Reshaping a minibinder against a phosphotyrosine protein phosphatase domain

The target was a phosphotyrosine protein phosphatase I domain-containing protein from Bacillota.

Target sequence: MRVEKVLLVCSGNTCRSPMAAALLRALWRRADPGWDLQVDSAGIGAFPGLPAAPNAVAAMKARGIDLSGHRSQAVTDLEGYDLVLGMTRAHRDALRTRFPALAGRIFTLAEYAGVGGDLSDPFGGPLQAYEETAKALEEQLQAVVERILREGSAAQ

Starting binder sequence: DEERLRLARILFSWFLDALDGEPSPEEVRRKARKVLREARREGVVRELAREMRRAFESGVFREVFSDEGFYEAARDEVEEVLRRL

In silico complex, binder last:
């Protein structure tokens, strides 16, 4: 089963999910595996068109990733995604309730990665808290890349 | 007016994200107070409070929390904070 389109989901789509999407894109590009991965992010309660939180933008810029162009979007339809990753078990469960026919594509980031746990949101904290969140996301997303590649090479 | 609504929606989105992971009722109250303090500095307290109330009425808070017990406790803490405005 070859994953070509991934959605990262949190509540507001201004912090963890845009950071996760940007990190996944960067990791996939570095792996350069011979096919494109489309990576989007969205929020269960998001307003469309809002920027990422300033400290999320700053934390990504420190990693050479420009998140300043991020604009939030709401979860609307999951049909086109091969894989949907919520930041927490609450996100996974809410999405599975809303889209029960697609439950087999919906996981938490941590459970799909097989490492780590639910990540707390750094809101209200200093830039360093956002940088620690980015580091934890990157570790889990590296495992996501490895899993997608392993499962996609079997489809060859 | 449009800029005030946009800023209130930014602050509300930050607040929603801050509730991921289902923090304790005490942490929900603290986070609600923190975002309202930011709204006060920006002059958008009424707009932010309206978005929070709308989220209760529309069911957005419920969708963000799949656990009914956590949702009810979090709603109660936010409503208490809003009552003191």
């Amino acid at each position: 089963m070859r994953v070509e389109k991934v959605l990262l989901v949190c509540s507001g789509n201004t912090c963890r999910s845009p950071m996760a999407a940007a990190l996944l894109r960067a990791l996939w590009r570095r792996a350069d595996p011979g096919w494109d991965l489309q990576v989007d992010s969205a929020g269960i309660g998001a307003f469309p068109g809002l920027p990422a939180a300033p400290n999320a933008v700053a934390a990504m810029k420190a990693r050479g990733i420009d998140l300043s162009g991020h604009r939030s979007q709401a979860v609307t339809d999951l049909e086109g995604y091969d894989l949907v990753l919520g930041m927490t078990r609450a996100h996974r469960d809410a999405l599975r309730t809303r889209f029960p026919a697609l439950a087999g594509r919906i996981f938490t980031l941590a459970e799909y990665a097989g490492v780590g746990g639910d990540l707390s949101d750094p809101f209200g904290g200093p830039l360093q808290a956002y940088e620690e969140t980015a580091k934890a996301l990157e570790e889990q997303l590296q495992a996501v890349v490895e899993r997608i590649l392993r499962e996609g090479s079997a489809a060859q | 007016d449009e800029e005030r609504l946009r800023l209130a929606r930014i602050l509300f989105s930050w607040f929603l994200d801050a509730l991921d992971g289902e923090p304790s009722p005490e942490e929900v109250r603290r986070k609600a107070r923190k975002v309202l303090r930011e709204a006060r500095r920006e002059g958008v307290v009424r707009e932010l409070a309206r978005e929070m109330r709308r989220a209760f009425e529309s069911g957005v808070f419920r969708e963000v929390f799949s656990d009914e017990g956590f949702y009810e406790a979090a709603r109660d803490e936010v409503e208490e904070v809003l009552r003191r405005l």

All structures and binding outcomes here were predicted by computer, and none was measured.

Round 1. In the presence of p.Leu16Tyr + p.Lys34Arg + p.Val64Trp, predicted binding appeared diminished, so the starting binder remained our reference, the best design so far. On binder helix 1, Tyr16 kept leucine's contact with target Gly45 and added Ser11. On helix 2, Arg34 reached target Phe123 as well as Gly124. On helix 4, Trp64 held target Ile44 but let go of Ser11. Larger side chains brought no net benefit, though we could not single out a culprit.

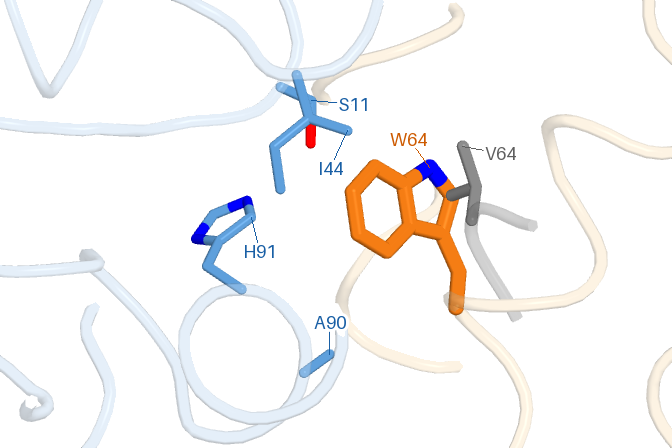
The p.Val64Trp swap near target Ser11, Ile44, Ala90 and His91, with the old binder laid onto the new pose, the old side chain gray, the new one orange and target residues blue. Throughout, dashed lines are the polar contacts of just the one model drawn; some don't hold up in repeat predictions, and the text doesn't count them.

Round 2. Under p.Arg6Asp + p.Glu51Gln + p.Ser66Arg, the modelled interaction was strongly disfavoured. The model could no longer place the binder reliably. In the reference, Arg6 on helix 1 had hydrogen-bonded to the backbone of target Gly49 and rested against Leu50, a job probably beyond a short, acidic aspartate. But Glu51 on helix 3 had grazed target Phe47, and loop residue Ser66 had met target Asp93, so those swaps may also have mattered.

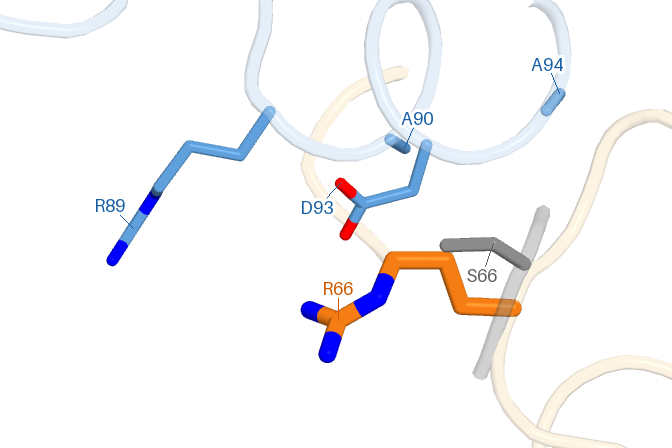
The p.Ser66Arg swap near target Arg89, Ala90, Asp93 and Ala94.

Round 3. When we introduced p.Gly21Pro, we saw much looser predicted binding. Gly21, in the loop after binder helix 1, had only brushed target Thr88. Proline instead leaned on target Ser120, while binder Lys34 lost target Gly124. Glycine allows backbone angles that proline forbids, so the swap plausibly strained this turn.

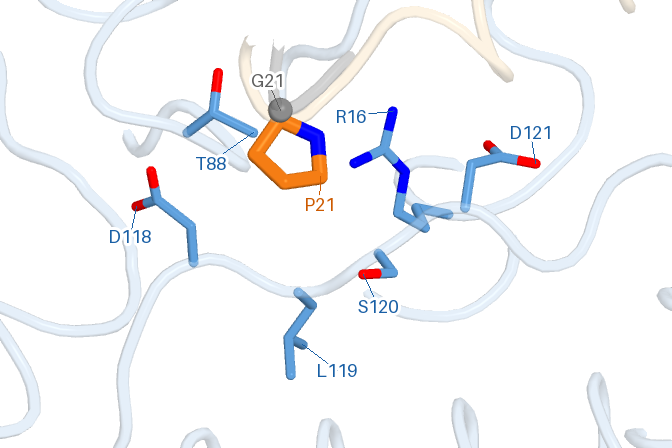
The p.Gly21Pro swap near target Thr88, Asp118, Ser120 and Asp121.

Round 4. The predicted affinity of p.Arg6Gln + p.Arg9Leu + p.Asp17Glu decreased sharply. All three sat on binder helix 1. Gln6 lost the hydrogen bond to target Gly49, while Leu9 kept target Phe47 and added Leu50. Asp17 had hydrogen-bonded to the backbone of target Ser11, Gly12 and Thr14, and to the Thr14 side chain, in the loop where such enzymes bind phosphate. Glu17 kept the Thr14 bonds and gained a salt bridge to target Arg16, but lost the bonds to Ser11 and Gly12. Elsewhere, binder Ser13 bonded to target Thr14, and binder Lys34 to the target's Gly124 backbone. I suspect the lost backbone bonds outweighed these gains.

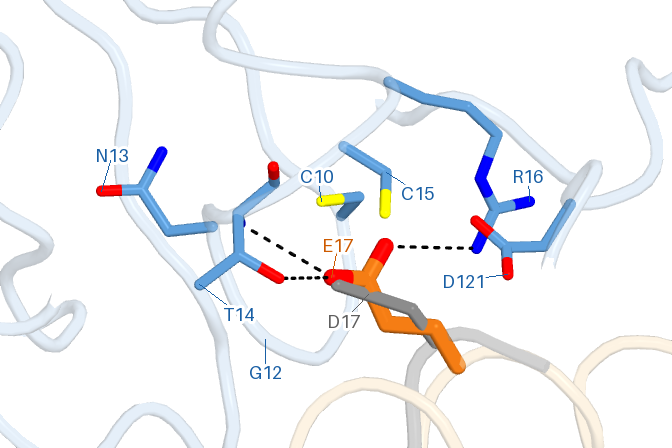
The p.Asp17Glu swap near target Gly12, Thr14, Arg16 and Asp121.

Round 5. Set against the reference, p.Arg9Ile + p.Trp14Lys + p.Asp17Leu was predicted to be a far weaker binder. No dependable arrangement emerged. Along binder helix 1, Arg9 had lain against target Phe47, and Trp14 had covered target Ala53, Pro54 and Phe123. Leu17 was a natural suspect, since its hydrocarbon side chain cannot accept hydrogen bonds, but it was not tested alone.

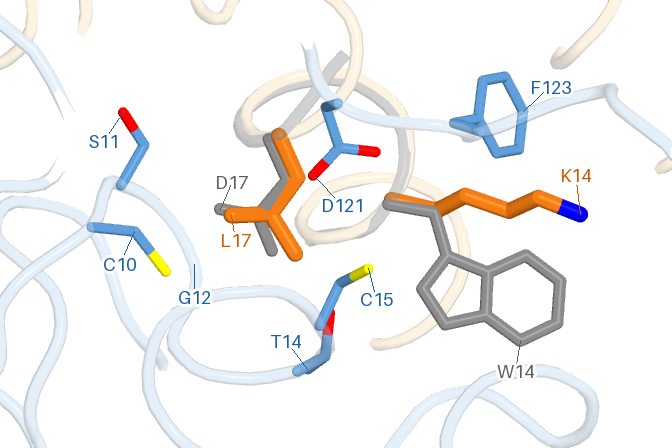
The p.Asp17Leu and p.Trp14Lys swaps near target Ser11, Gly12, Thr14 and Phe123, with the variant laid onto the earlier design's pose.

Round 6. With p.Leu16Val + p.Gly21Phe + p.Lys34Gln present, computed binding appeared reduced. The shorter Val16 traded target Gly45 for Ser11, Phe21 settled against target Ser120, and Gln34 only skimmed target Gly124, where lysine had made firmer contact. Even with two accompanying swaps, phenylalanine at binder position 21 cost less than proline had, which suggested that backbone restriction mattered more there than bulk.

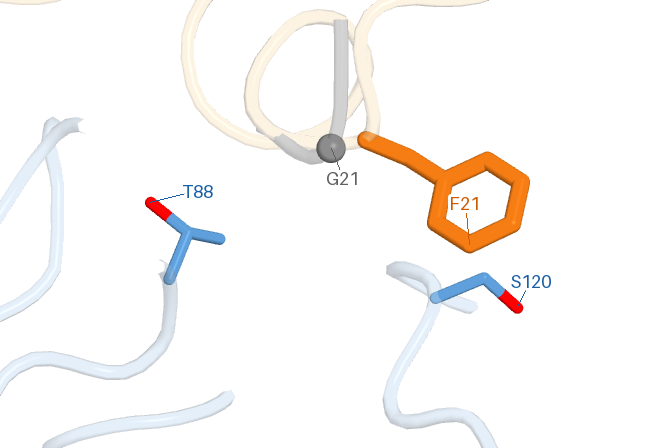
The p.Gly21Phe swap near target Thr88 and Ser120.

Round 7. Under p.Phe12Ile + p.Ala18Val + p.Ser66Asn, interaction was predicted to be heavily disfavoured. The binder's placement became uncertain. On its helix 1, Phe12 had met target Phe47, and little Ala18 had fitted against target Phe123. Losing an aromatic partner, crowding a close fit or disturbing Ser66 beside target Asp93 could each have contributed.

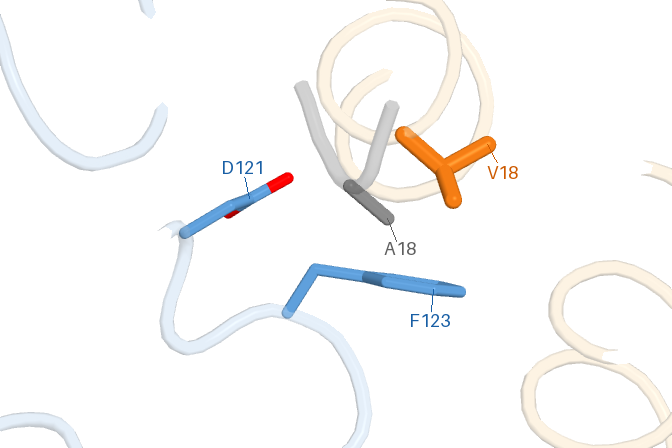
The p.Ala18Val swap near target Asp121 and Phe123.

Round 8. On introducing p.Phe12Gln + p.Ala18Asn + p.Glu51Asp, we found far looser modelled binding. Again there was no trustworthy complex to inspect. Polar amides now replaced the binder's nonpolar partners for target Phe47 and Phe123, and burying an amide against a ring usually costs hydration with little return. The shortening of binder Glu51, at the edge of target Phe47, could not be judged separately.

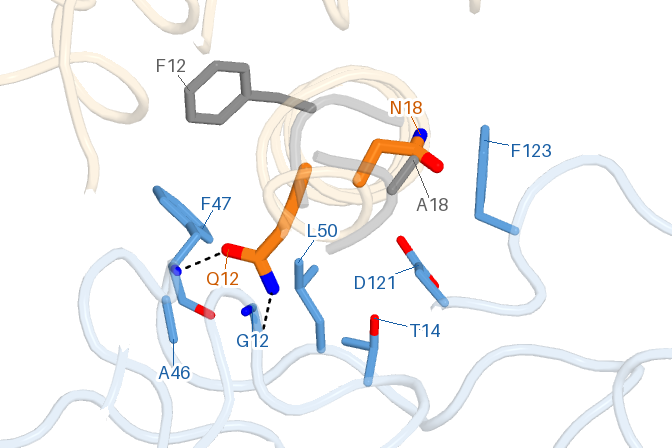
The p.Phe12Gln and p.Ala18Asn swaps near target Phe47, Leu50, Asp121 and Phe123.

Round 9. The computed affinity of p.Asp17Tyr fell steeply. This swap alone left the model unable to settle on a binding mode. Tyrosine is the residue the enzyme's name brings to mind, but unphosphorylated it is neutral and bulky. Together with the glutamate and leucine variants, this suggested that the target's Ser11 to Thr14 loop preferred a compact negative group, even with its own Asp121 nearby.

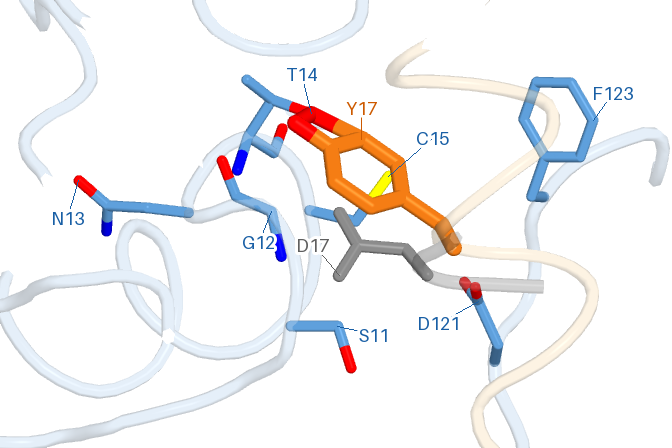
The p.Asp17Tyr swap near target Ser11, Gly12, Thr14 and Asp121.

Round 10. Compared with the reference, p.Ser13Gly + p.Lys34Gln + p.Val64Leu was a weaker binder in the prediction. On binder helix 1, Gly13 kept serine's light contact with target Gly12 and Thr14, but not with Phe47 or Leu50. Gln34 stayed on target Gly124, and Leu64 kept target Ile44 but lost Ser11. Binder Trp14 gained contact with target Thr14, while binder Asp17 and Asp20 added bonds to the backbone of target Cys15 and Ser11, respectively. The contacts did not readily explain the decline, although glycine can destabilize a helix.

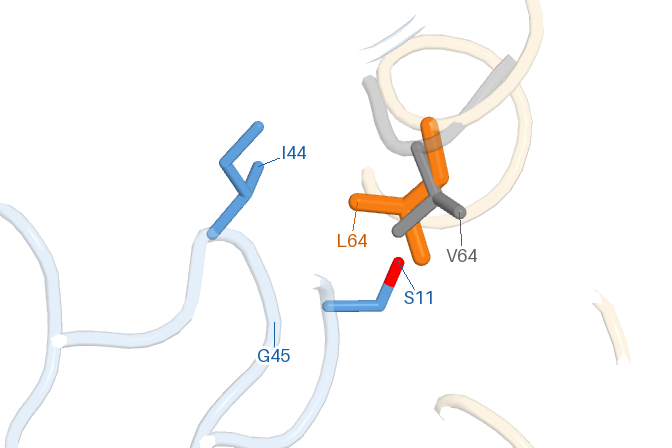
The p.Val64Leu swap near target Ser11, Ile44 and Gly45.

Round 11. In the presence of p.Leu16Lys + p.Glu63Arg + p.Ser66Asp, predicted binding appeared greatly diminished. The model offered no convincing docking. Binder Leu16 had sat against target Gly45, and Glu63 on helix 4 had lightly touched target Ile44, Ala94 and Arg98. The swaps risked burying a lysine, and setting like charges together at target Arg98 and Asp93. Any of these might have been responsible.

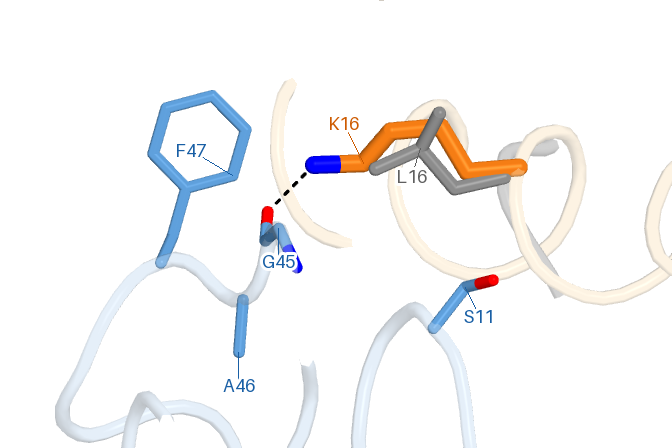
The p.Leu16Lys swap near target Ser11, Gly45, Ala46 and Phe47.

Round 12. Under p.Lys34Thr, the modelled interaction was favoured, and this variant became the reference. Lysine on binder helix 2 had lain against target Gly124, whereas threonine met Phe123, a ring already contacted by binder Trp14, Ala18 and Val35. A short side chain with a methyl group may have suited that ring at little cost in flexibility. The long Arg34 had also reached it, but in a losing combination.

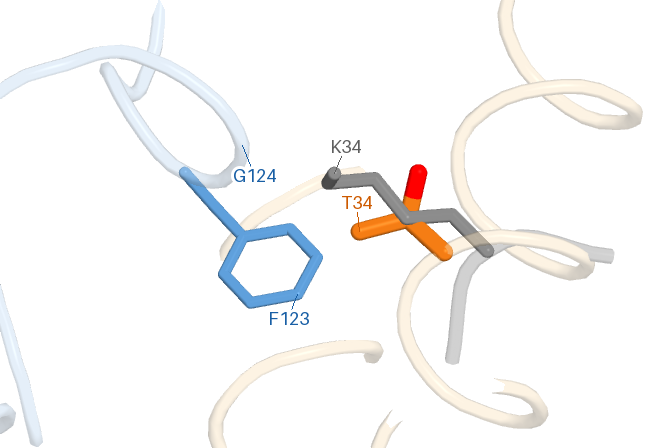
The p.Lys34Thr swap near target Phe123 and Gly124.

Round 13. When we introduced p.Trp14Arg, we saw looser predicted binding than with the Thr34 reference. Arginine at this binder position kept target Pro54 and Phe123 but lost Ala53. It can lie along an aromatic ring, yet probably covered this nonpolar patch less well than the broad tryptophan.

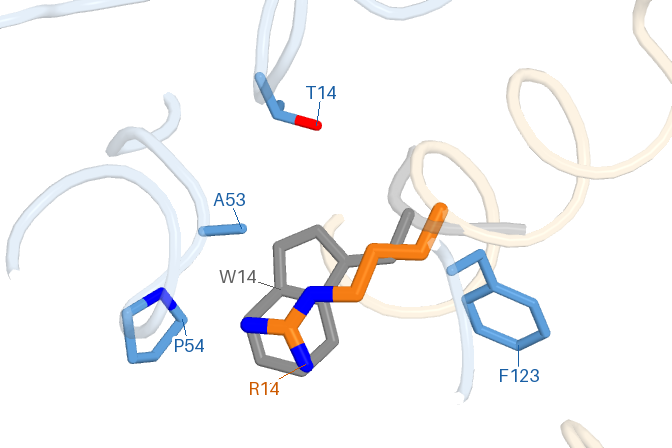
The p.Trp14Arg swap near target Thr14, Ala53, Pro54 and Phe123.

Round 14. The predicted affinity of p.Trp14Arg + p.Gly21Pro + p.Phe70Glu dropped substantially. Arg14 again lost target Ala53, Pro21 now met target Ala90, and position 70, on binder helix 5, had no lasting target contact before or after. Binder Asp17 gained a bond to the backbone of target Asn13, but binder Asp20 stopped nestling against target Arg16, and binder Val64 left target Ile44. Proline was the likeliest offender, given its effect alone.

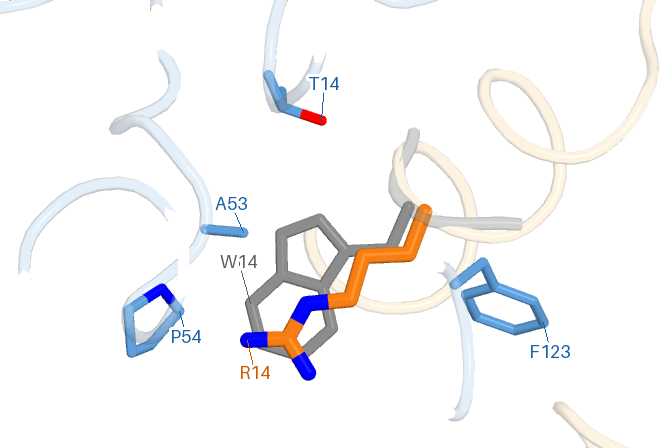
The p.Trp14Arg swap near target Thr14, Ala53, Pro54 and Phe123.

Round 15. Set against the reference, p.Trp14Arg + p.Phe70Glu + p.Asp76Arg was predicted to be a stronger binder, and we carried all three swaps forward alongside Thr34. Of tryptophan's target partners, Arg14 kept only Phe123. Binder Lys31 joined it on that ring, while binder Val64 lost target Ile44. Positions 70 and 76, both on helix 5, never held steady contact with the target. Since Arg14 alone had hurt, I inferred that one or both helix 5 swaps helped indirectly, perhaps together with it. The contacts did not show how.

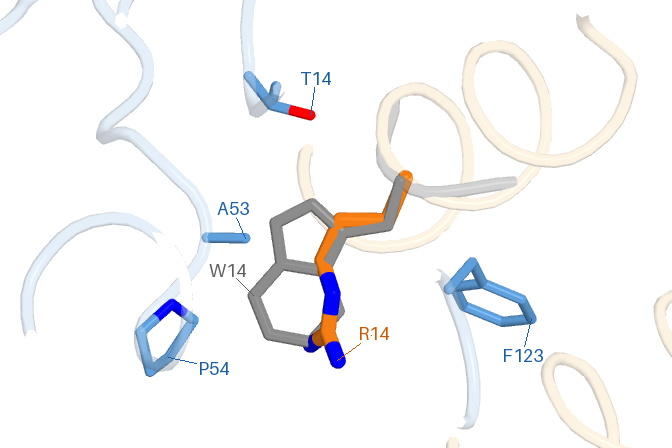
The p.Trp14Arg swap beside target Thr14, Ala53, Pro54 and Phe123.

Round 16. With p.Gly21Pro + p.Ala55Gly + p.Phe61Leu added to the new reference, computed binding appeared much reduced. Positions 55 and 61, on binder helices 3 and 4, stayed off the interface. Pro21 pressed against target Thr88, Asp118 and Ser120. Binder Asp17 gained a salt bridge to target Arg16 but lost the backbone of target Thr14, and binder Asp20 lost its bond to the backbone of target Ser11. Both aspartates seemed to have been nudged out of position.

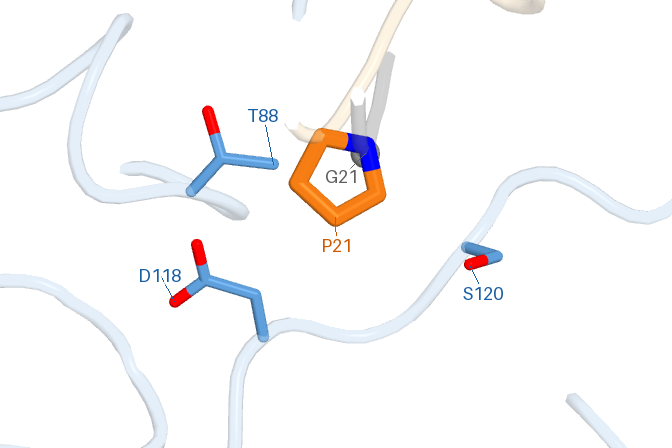
The p.Gly21Pro swap near target Thr88, Asp118 and Ser120.

Round 17. Under p.Gly21Pro alone, the predicted interaction was strongly disfavoured. Proline merely grazed target Thr88, Asp118 and Leu119. Binder Asp17 lost its bond to the backbone of target Thr14, and binder Arg6 lost both target Gly49 and Leu50. Losses so far from the swap suggested that stiffening the loop had shifted how helix 1 lay.

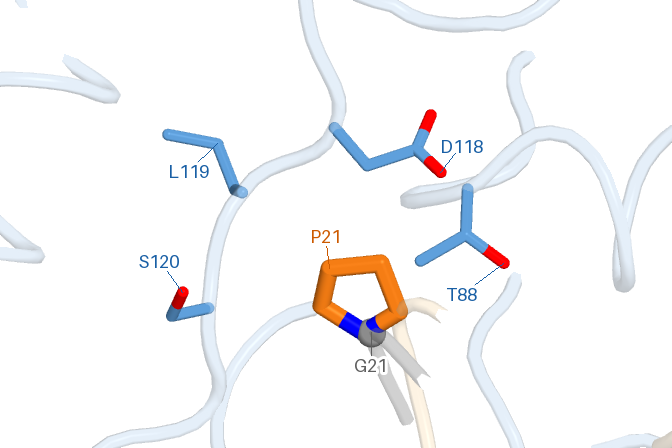
The p.Gly21Pro swap near target Thr88, Asp118, Leu119 and Ser120.

Round 18. On introducing p.Gly21Pro + p.Phe61Leu + p.Phe65Trp, we saw far looser modelled binding. Pro21 met target Ser120, Leu61 stayed clear of the target, and loop residue Trp65 lost phenylalanine's faint contact with target Ala90. Binder Arg6 left target Leu50, and binder Asp17 and Asp20 both lost their bonds to the backbone of target Ser11. This again fitted a poorly tolerated proline, without clearing the other swaps.

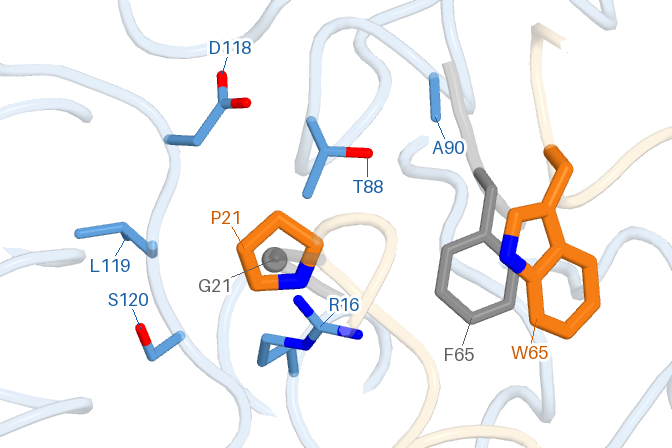
The p.Gly21Pro and p.Phe65Trp swaps near target Thr88, Ala90, Asp118 and Ser120.

The best design was therefore the reference from round 15, carrying p.Trp14Arg + p.Lys34Thr + p.Phe70Glu + p.Asp76Arg. It was predicted to bind better than the starting design, and its interface was modelled with confidence.

Final binder sequence: DEERLRLARILFSRFLDALDGEPSPEEVRRKARTVLREARREGVVRELAREMRRAFESGVFREVFSDEGEYEAARREVEEVLRRL

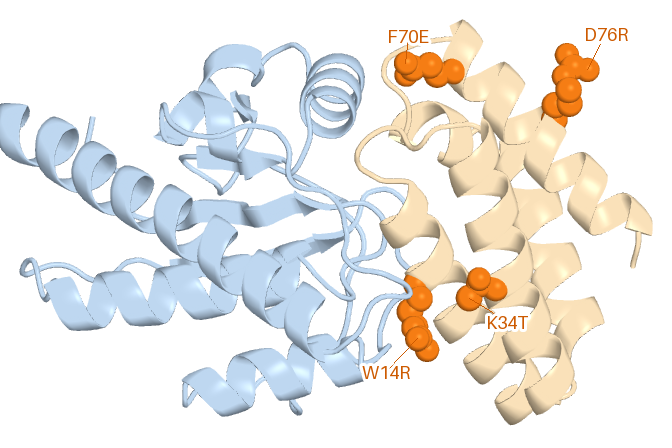
The whole final complex, with the target pale blue, the binder pale orange and the side chains that differ from the start as orange spheres.

So what did this target want? The predictions favoured a short acid at binder position 17, hydrogen-bonded to target Ser11, Gly12 and Thr14. Beside it, binder Asp20 bonded to target Ser11 and His91 and formed a salt bridge with Arg16, though it was never swapped. A flexible glycine was favoured just after it, at position 21.

Two target rings framed this polar centre. Phe123 was surrounded by binder Arg14, Ala18, Lys31, Thr34 and Val35, with the clearest single gain coming from the compact Thr34. Arg14 was favoured only in company with the helix 5 swaps. Phe47 met binder Arg9 and the aromatic Phe12. Nearby, the long Arg6 reached target Gly49 and Leu50, and the nonpolar Ile10 covered Leu50 and Pro51. Binder Leu16 lay against target Ser11 and Gly45, and binder Glu63 against target Ile44 and Ala94.

Above all, the predictions argued against proline at binder position 21 and tyrosine at 17. On the weaker evidence of combined swaps, they also discouraged glutamate or leucine at 17, shortening Arg6, enlarging Ala18 or Val64, and replacing Phe12, Leu16 or Ser66.